Minibinder design against a bacterial YCII-related domain-containing protein

Target sequence: MKNFLILHYGFENPTPKDMAAWNQWFKSIEAIQVDRGGLRGGLEISKSGTTDLPFTKDSITGYTVIEARDLDEAEKITAKCPIVDSTGVYEIHRG

Starting binder: MSEEEKRELIEDLYFYFFYNVLPVLDERELRRFARRYERLVDLIERAGPGEEEEVIRRTIAFIRLIERYMRRRRNQ

The two are predicted to dock like this:
């Protein structure tokens, strides 16, 4: 089993319908979910300095970590997640 | 409350509720708390001058209600 980082992009105040869809998705992954959280107040630190990461439709606003056999399985699970702006999925490579 | 203060409170509520509470609610709890959450956001958005204390009080009451429910579930 491998771990996958799911990145949730965008923010919109959720309606009750949105909340129901997210509740259903979170419950569907309960057995394989490793972690989840909301993300706000980010900073980008570079060689030229530090800037605020905006809280916009293009920003990462949350994450979910799941266990799956491979990227194909993780994609199918992630594709069922409600989408505000977009959803990304990456394999976490642990040594 | 300024528009910035309203936005910040709504964002605080969103991250609290959406990632810590919503994932573990059953159908009955979801209907109850989703409606209350929506009403609270609407209250915050429409708050006028002199309503700041009432808004904060209702926000705290909402959070404490949820935390009481979440504590009960952990003890069962």

All structures and binding outcomes here were computed, and none was measured in an experiment.

Round 1. The replacement Y19W was made in the starting binder, and predicted binding was stronger. In the binder's first helix, Y19 had rested against target F26, G37 and G38, with a backbone hydrogen bond to target R36. W19 kept all of this and added packing against target H8, R36 and G62. Glycines leave their backbone exposed, and the broader indole ring probably covered this glycine-rich stretch of strands more fully. The variant became the current lead.

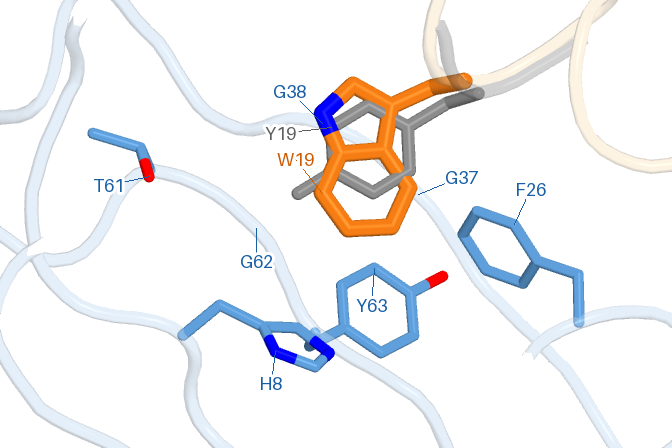
Binder replacement Y19W near target H8, F26, G37, G38 and G62, with the old side chain gray, the new one orange and target residues blue. Dashes in these pictures mark polar contacts in a single prediction; the text counts only contacts that most of the models share.

Round 2. With F18I, E27P and E38Y together, the binder ranked worse than the current lead. In the first helix, F18 had touched target P14, W22 and F26, whereas I18 held only W22. In the second helix, P27 just grazed target N23 and K27, while Y38 extended its position's reach from target P16 to P14, T15 and M19, with hydrogen bonds to the target backbone. The loss at binder position 18 may have outweighed that gain, but the effects were not separated.

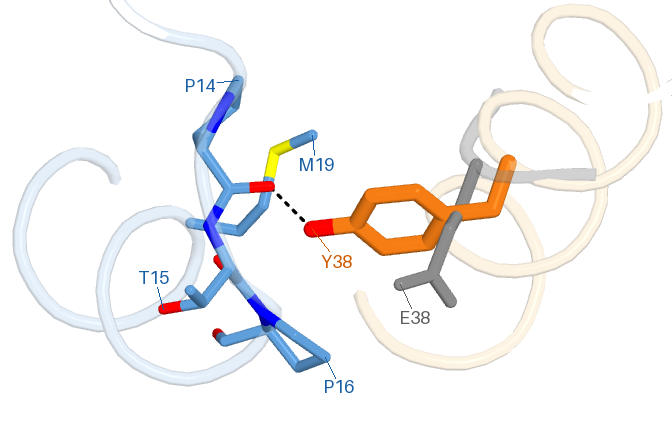
Binder replacement E38Y beside target P14, T15, P16 and M19.

Round 3. I10L left predicted affinity essentially unchanged and was not kept. Binder I10, in the first helix, had only brushed target N13, and L10 had no lasting contact with the target. Binder Y37 lost target P14 and binder E45 lost its hydrogen bond to target N13, at no evident cost.

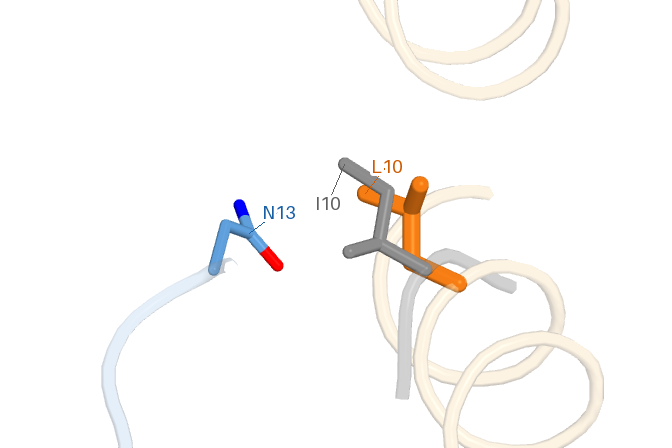
Binder replacement I10L near target N13.

Round 4. L22Y, P23I and A34V were combined, and predicted affinity decreased sharply. Binder Y22 kept the leucine's contacts with target M19 and N23 and added a hydrogen bond to the backbone of target A20. Binder I23 met target F26 and R36 as the proline had. V34, in the second helix, lost target M19, and binder E11 lost both target F55 and its salt bridge to target R40. Losses so far from the replacements suggested that the bulkier side chains had shifted the binder.

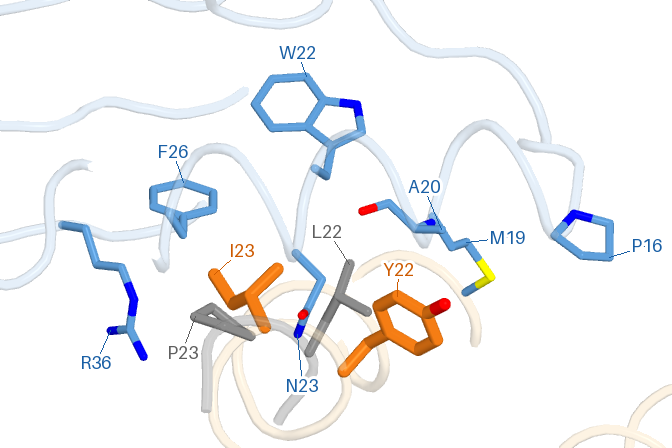
Binder replacements L22Y and P23I among target M19, A20, N23, F26 and R36.

Round 5. The set D12I, L30V and E38W was computed to be favorable. In the binder's second helix, E38 had reached only target P16, but W38 lay along target N13, P14, T15 and P16, and binder V41 also gained N13. V30 kept target A20 and N23 while releasing M19, and I12 traded a salt bridge with target R40 for a marginal touch. Aromatic rings stack well on prolines, so W38 was a plausible contributor, although this round did not isolate it. All three replacements were carried into the current lead.

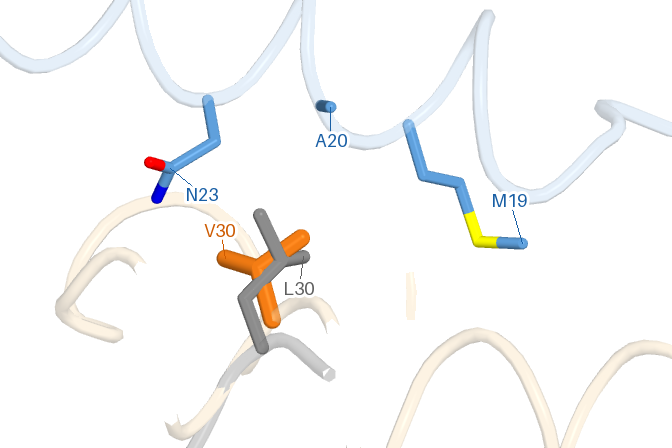
Binder replacement L30V beside target M19, A20 and N23.

Round 6. Y14V alone made predicted binding much weaker. From the first helix, binder Y14 had spanned target F11, P14 and F55, all in loops, while V14 reached only F11. Nearby contacts rearranged too, with binder F18 moving from target P14 to F11 and binder W38 losing target N13. Valine was apparently too short to bridge these loops.

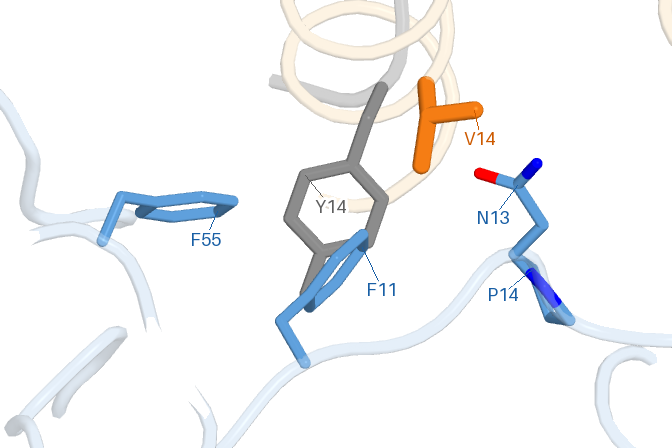
Binder replacement Y14V with target F11, N13, P14 and F55.

Round 7. F18I was tried by itself, and the binder was predicted to bind more weakly. The phenylalanine had touched target P14, W22 and F26. The isoleucine kept P14 and picked up target M19, but it lost both aromatic residues of the target helix. That lost packing was the likely cost, and it may have contributed in round 2 as well.

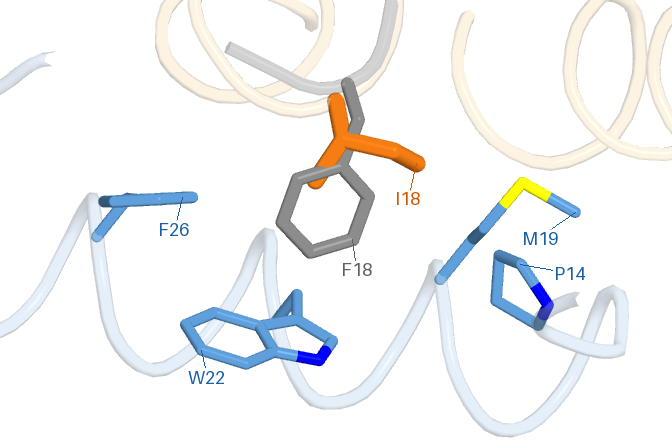
Binder replacement F18I among target P14, M19, W22 and F26.

Round 8. A variant carrying F15I, Y37L and V41I ranked worse. Binder I15 retained target G38, L39, R40 and F55, and binder I41 retained target N13. In the second helix, L37 kept target M19 but gave up the tyrosine's contact with target P14, and binder F18 came away from target F26. A new salt bridge from binder E8 to target R40 seemingly did not make up for the lost packing.

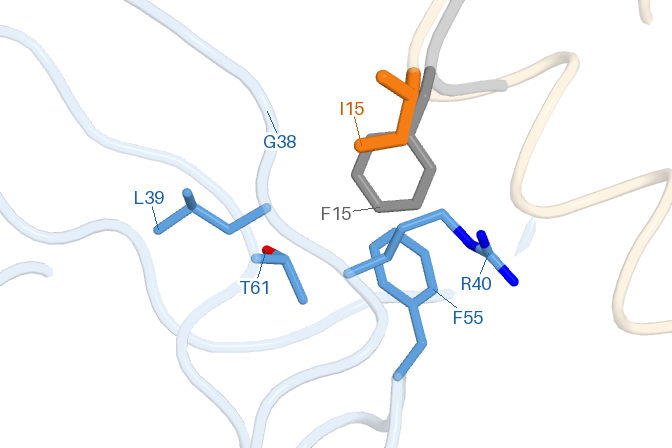
Binder replacement F15I beside target G38, L39, R40 and F55.

Round 9. L25H was computed to be strongly unfavorable. This binder position, in the loop between the first two helices, made a backbone hydrogen bond to target N23 with either side chain, so its own contacts did not explain the result. Elsewhere, binder Y14 lost target F55, binder F18 lost target P14, and binder W19 lost its hydrogen bond to target R36. The polar ring may have disturbed the turn and the placement of the helices.

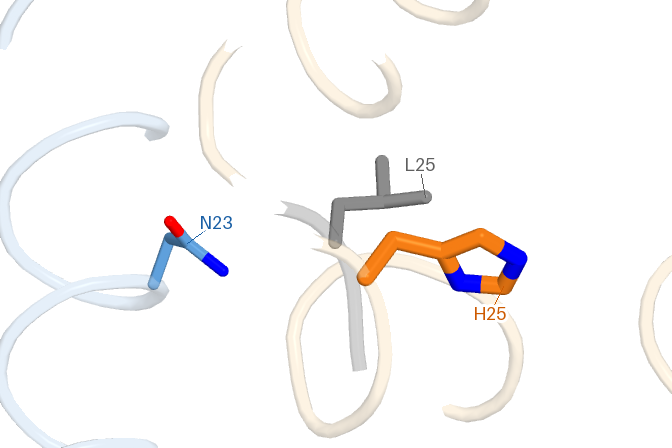
Binder replacement L25H next to target N23.

Round 10. After Y14V, A34V and Y37W, predicted affinity decreased greatly. Binder V14 touched target F11 and P14 but again fell short of F55. V34 kept target P16 and M19, and W37 kept target P14 and M19. Since Y14V had been very costly alone, it could have accounted for the drop, and the larger side chains in the second helix did not rescue it.

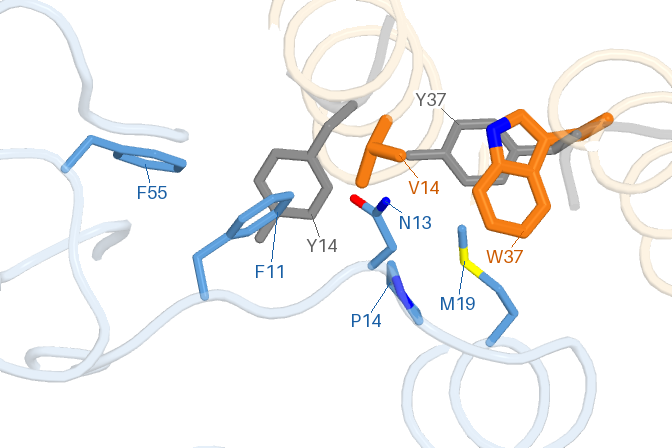
Binder replacements Y14V and Y37W with target F11, P14, M19 and F55.

Round 11. On its own, F15I ranked about level with the current lead and was not adopted. Isoleucine at this first-helix position covered target G38, L39, R40 and F55, just as phenylalanine had, and binder I12 settled against R40. The patch seemed to accept a hydrophobic side chain without a ring. This suggested that the decline in round 8 had involved Y37L, V41I or the combination.

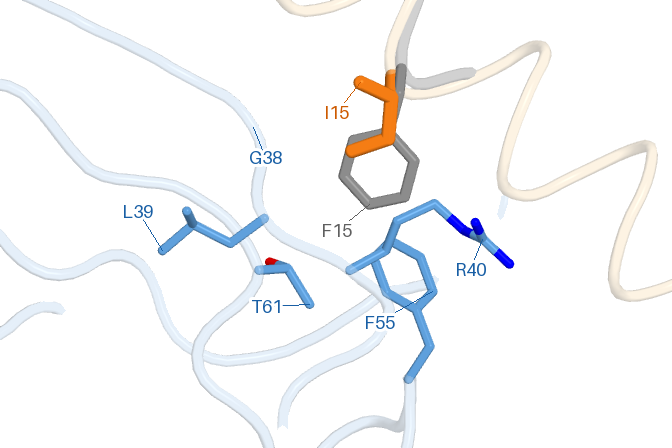
Binder replacement F15I against target G38, L39, R40, F55 and T61.

Round 12. F15I, F18L and L25V together made no appreciable difference to predicted binding, and the current lead stayed. Binder I15 kept its position's contacts, and V25 preserved the backbone hydrogen bond to target N23. Binder L18 lost target P14 but still reached W22 and F26, whereas isoleucine there had missed F26 in both attempts. Reaching these target rings therefore appeared to matter more than being aromatic.

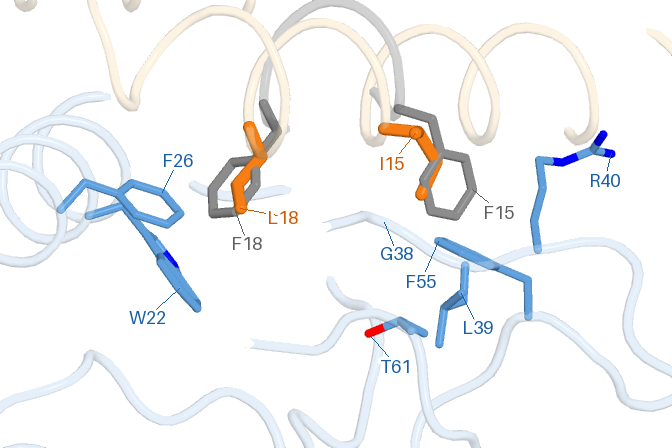
Binder replacements F15I and F18L with target W22, F26, G38, L39, R40 and F55.

Round 13. With W38Y, predicted affinity stayed about the same, and the tryptophan was retained. Binder Y38 lay against target P14, T15 and P16, missing only N13 among the tryptophan's partners. Either large ring seemed sufficient to cover this proline-rich segment.

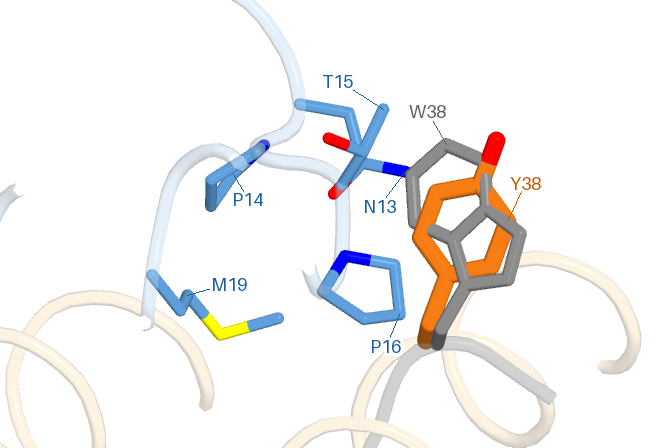
Binder replacement W38Y along target N13, P14, T15 and P16.

Round 14. Y14W, P23Y and L25I gave a design predicted to bind far more weakly. The local contacts did not account for this: binder W14 kept the tyrosine's partners and added target T61, Y23 kept target F26 and R36 and added a backbone hydrogen bond to target K27, and I25 still bonded to target N23. However, binder E11 lost its salt bridge to target R40, and binder W19 parted from target R36. The added bulk may have displaced the first helix.

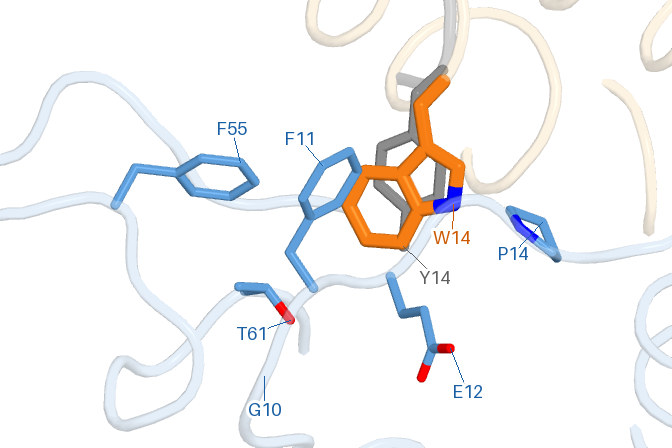
Binder replacement Y14W among target F11, P14, F55 and T61.

Round 15. The combination E8Y, W19Y and W38V was computed to be unfavorable. Binder Y8 leaned on target R40, which the glutamate had hardly reached. Binder Y19 lost target H8, and V38 retained only target P16 from the N13 to P16 segment. Binder F18 also lost target F26. The result agreed with the preference for tryptophan seen in round 1, though the share due to each replacement remained unknown.

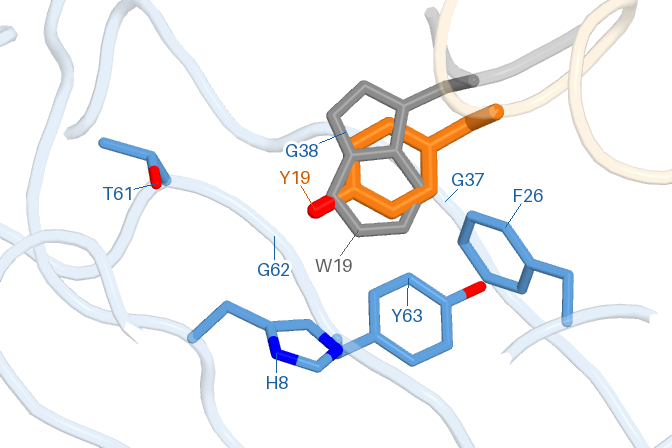
Binder replacement W19Y near target H8, F26, G37, G38 and G62.

Round 16. Predicted binding was weaker after the single replacement F17L. Both side chains touched target M19 from the binder's first helix, and a hydrogen bond to target N13 passed from binder E45 to binder Y37. These contacts offered no clear explanation. Methionine sulfur interacts well with aromatic rings, so phenylalanine may have been the better partner.

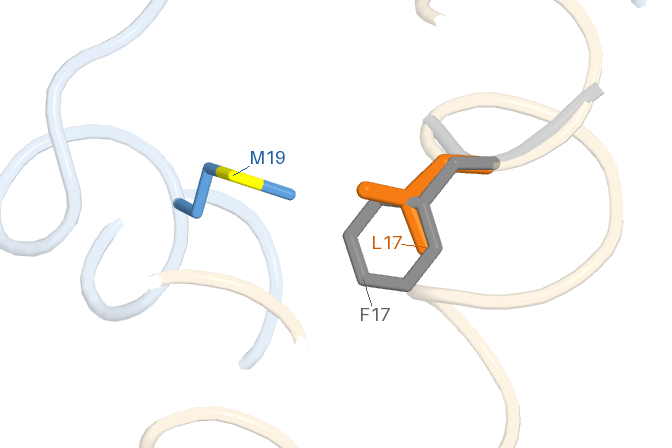
Binder replacement F17L next to target M19.

Round 17. I10R, F17K and L22Y were introduced together, and the design ranked far worse. The binder could not be placed reliably on the target, so no new contacts could be described. In the current lead, binder F17 and L22 had both touched target M19, and I10 had skimmed target F11 and N13. Positive charges near this largely nonpolar surface were one possible cause, and L22Y had also been part of the steep decline in round 4.

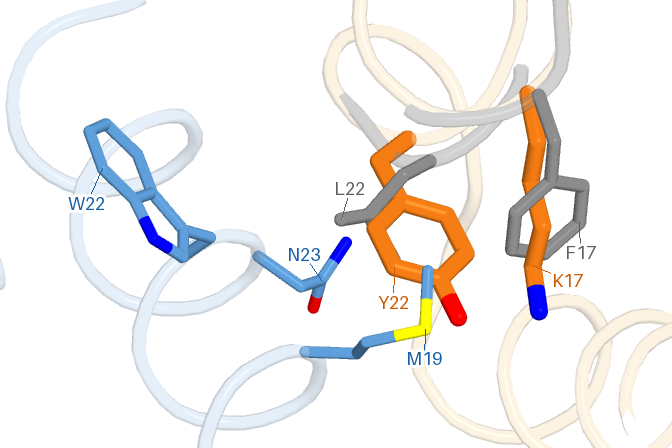
Binder replacements L22Y and F17K with target M19, W22 and N23.

Round 18. With I12L, Y14L and Y37Q, predicted affinity decreased. Binder L12 made firmer contact with target R40, but L14 lost target F11 and F55, meeting only N13 and P14. Binder Q37 lost target P14 and scarcely reached M19, and binder W19 lost target R36. Removing both tyrosine rings probably left the target's loops poorly covered.

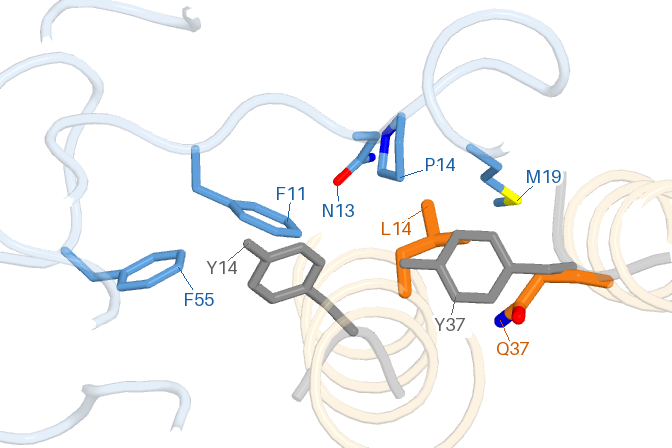
Binder replacements Y14L and Y37Q among target F11, N13, P14, M19 and F55.

Round 19. V24W, V30Y and A34V led to much weaker predicted binding. Binder W24 rested on target R36, which the valine had only grazed, and Y30 kept target A20 and N23 while adding a hydrogen bond to the A20 backbone. V34 kept target M19 but lost P16. Farther off, binder E11 and Y14 both lost target F55, and binder F18 lost target P14. As in round 4, extra bulk near the target helix may have loosened the other end of the interface.

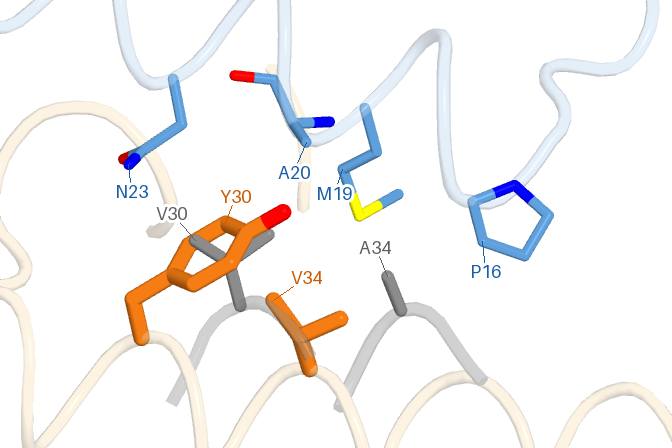
Binder replacements V30Y and A34V beside target P16, M19, A20 and N23.

The best design overall was the lead from round 5, which carried D12I, Y19W, L30V and E38W. It was predicted to bind far more tightly than the starting binder, with a confidently modelled interface.

Final binder: MSEEEKRELIEILYFYFFWNVLPVLDEREVRRFARRYWRLVDLIERAGPGEEEEVIRRTIAFIRLIERYMRRRRNQ

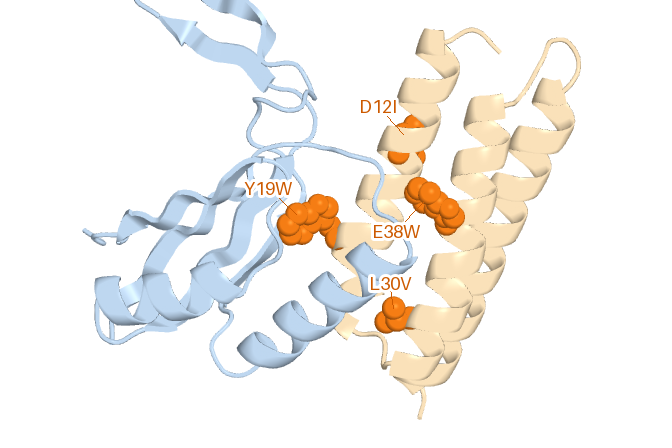
The whole final complex, with the target pale blue, the binder pale orange and side chains that differ from the start as orange spheres.

The predictions favored a largely hydrophobic interface anchored by large side chains on the binder's first helix. Position 19 did better with tryptophan than tyrosine over target H8, F26 and the strand glycines. Position 14 did best with tyrosine bridging target F11, P14 and F55. Position 18 favored a side chain that reached target W22 and F26, such as phenylalanine or, in one combination, leucine. Phenylalanine was preferred to leucine at position 17 against target M19, while position 15 accepted phenylalanine or isoleucine. On the second helix, tryptophan and tyrosine served about equally at position 38 along target P14 to P16, and no variant that replaced binder Y37 matched the lead.

The predictions argued against valine at binder position 14, isoleucine at 18 and histidine at loop position 25. They also disfavored designs with more bulk at binder positions 22, 23, 24, 30 or 34, or with positive charges at 10 and 17, although those replacements were tested only in combinations. Added hydrogen bonds did not rescue designs that lost packing elsewhere. The salt bridge from binder D12 to target R40 was dispensable in the best design, which kept the one from binder E11, along with backbone hydrogen bonds to target N23 and R36.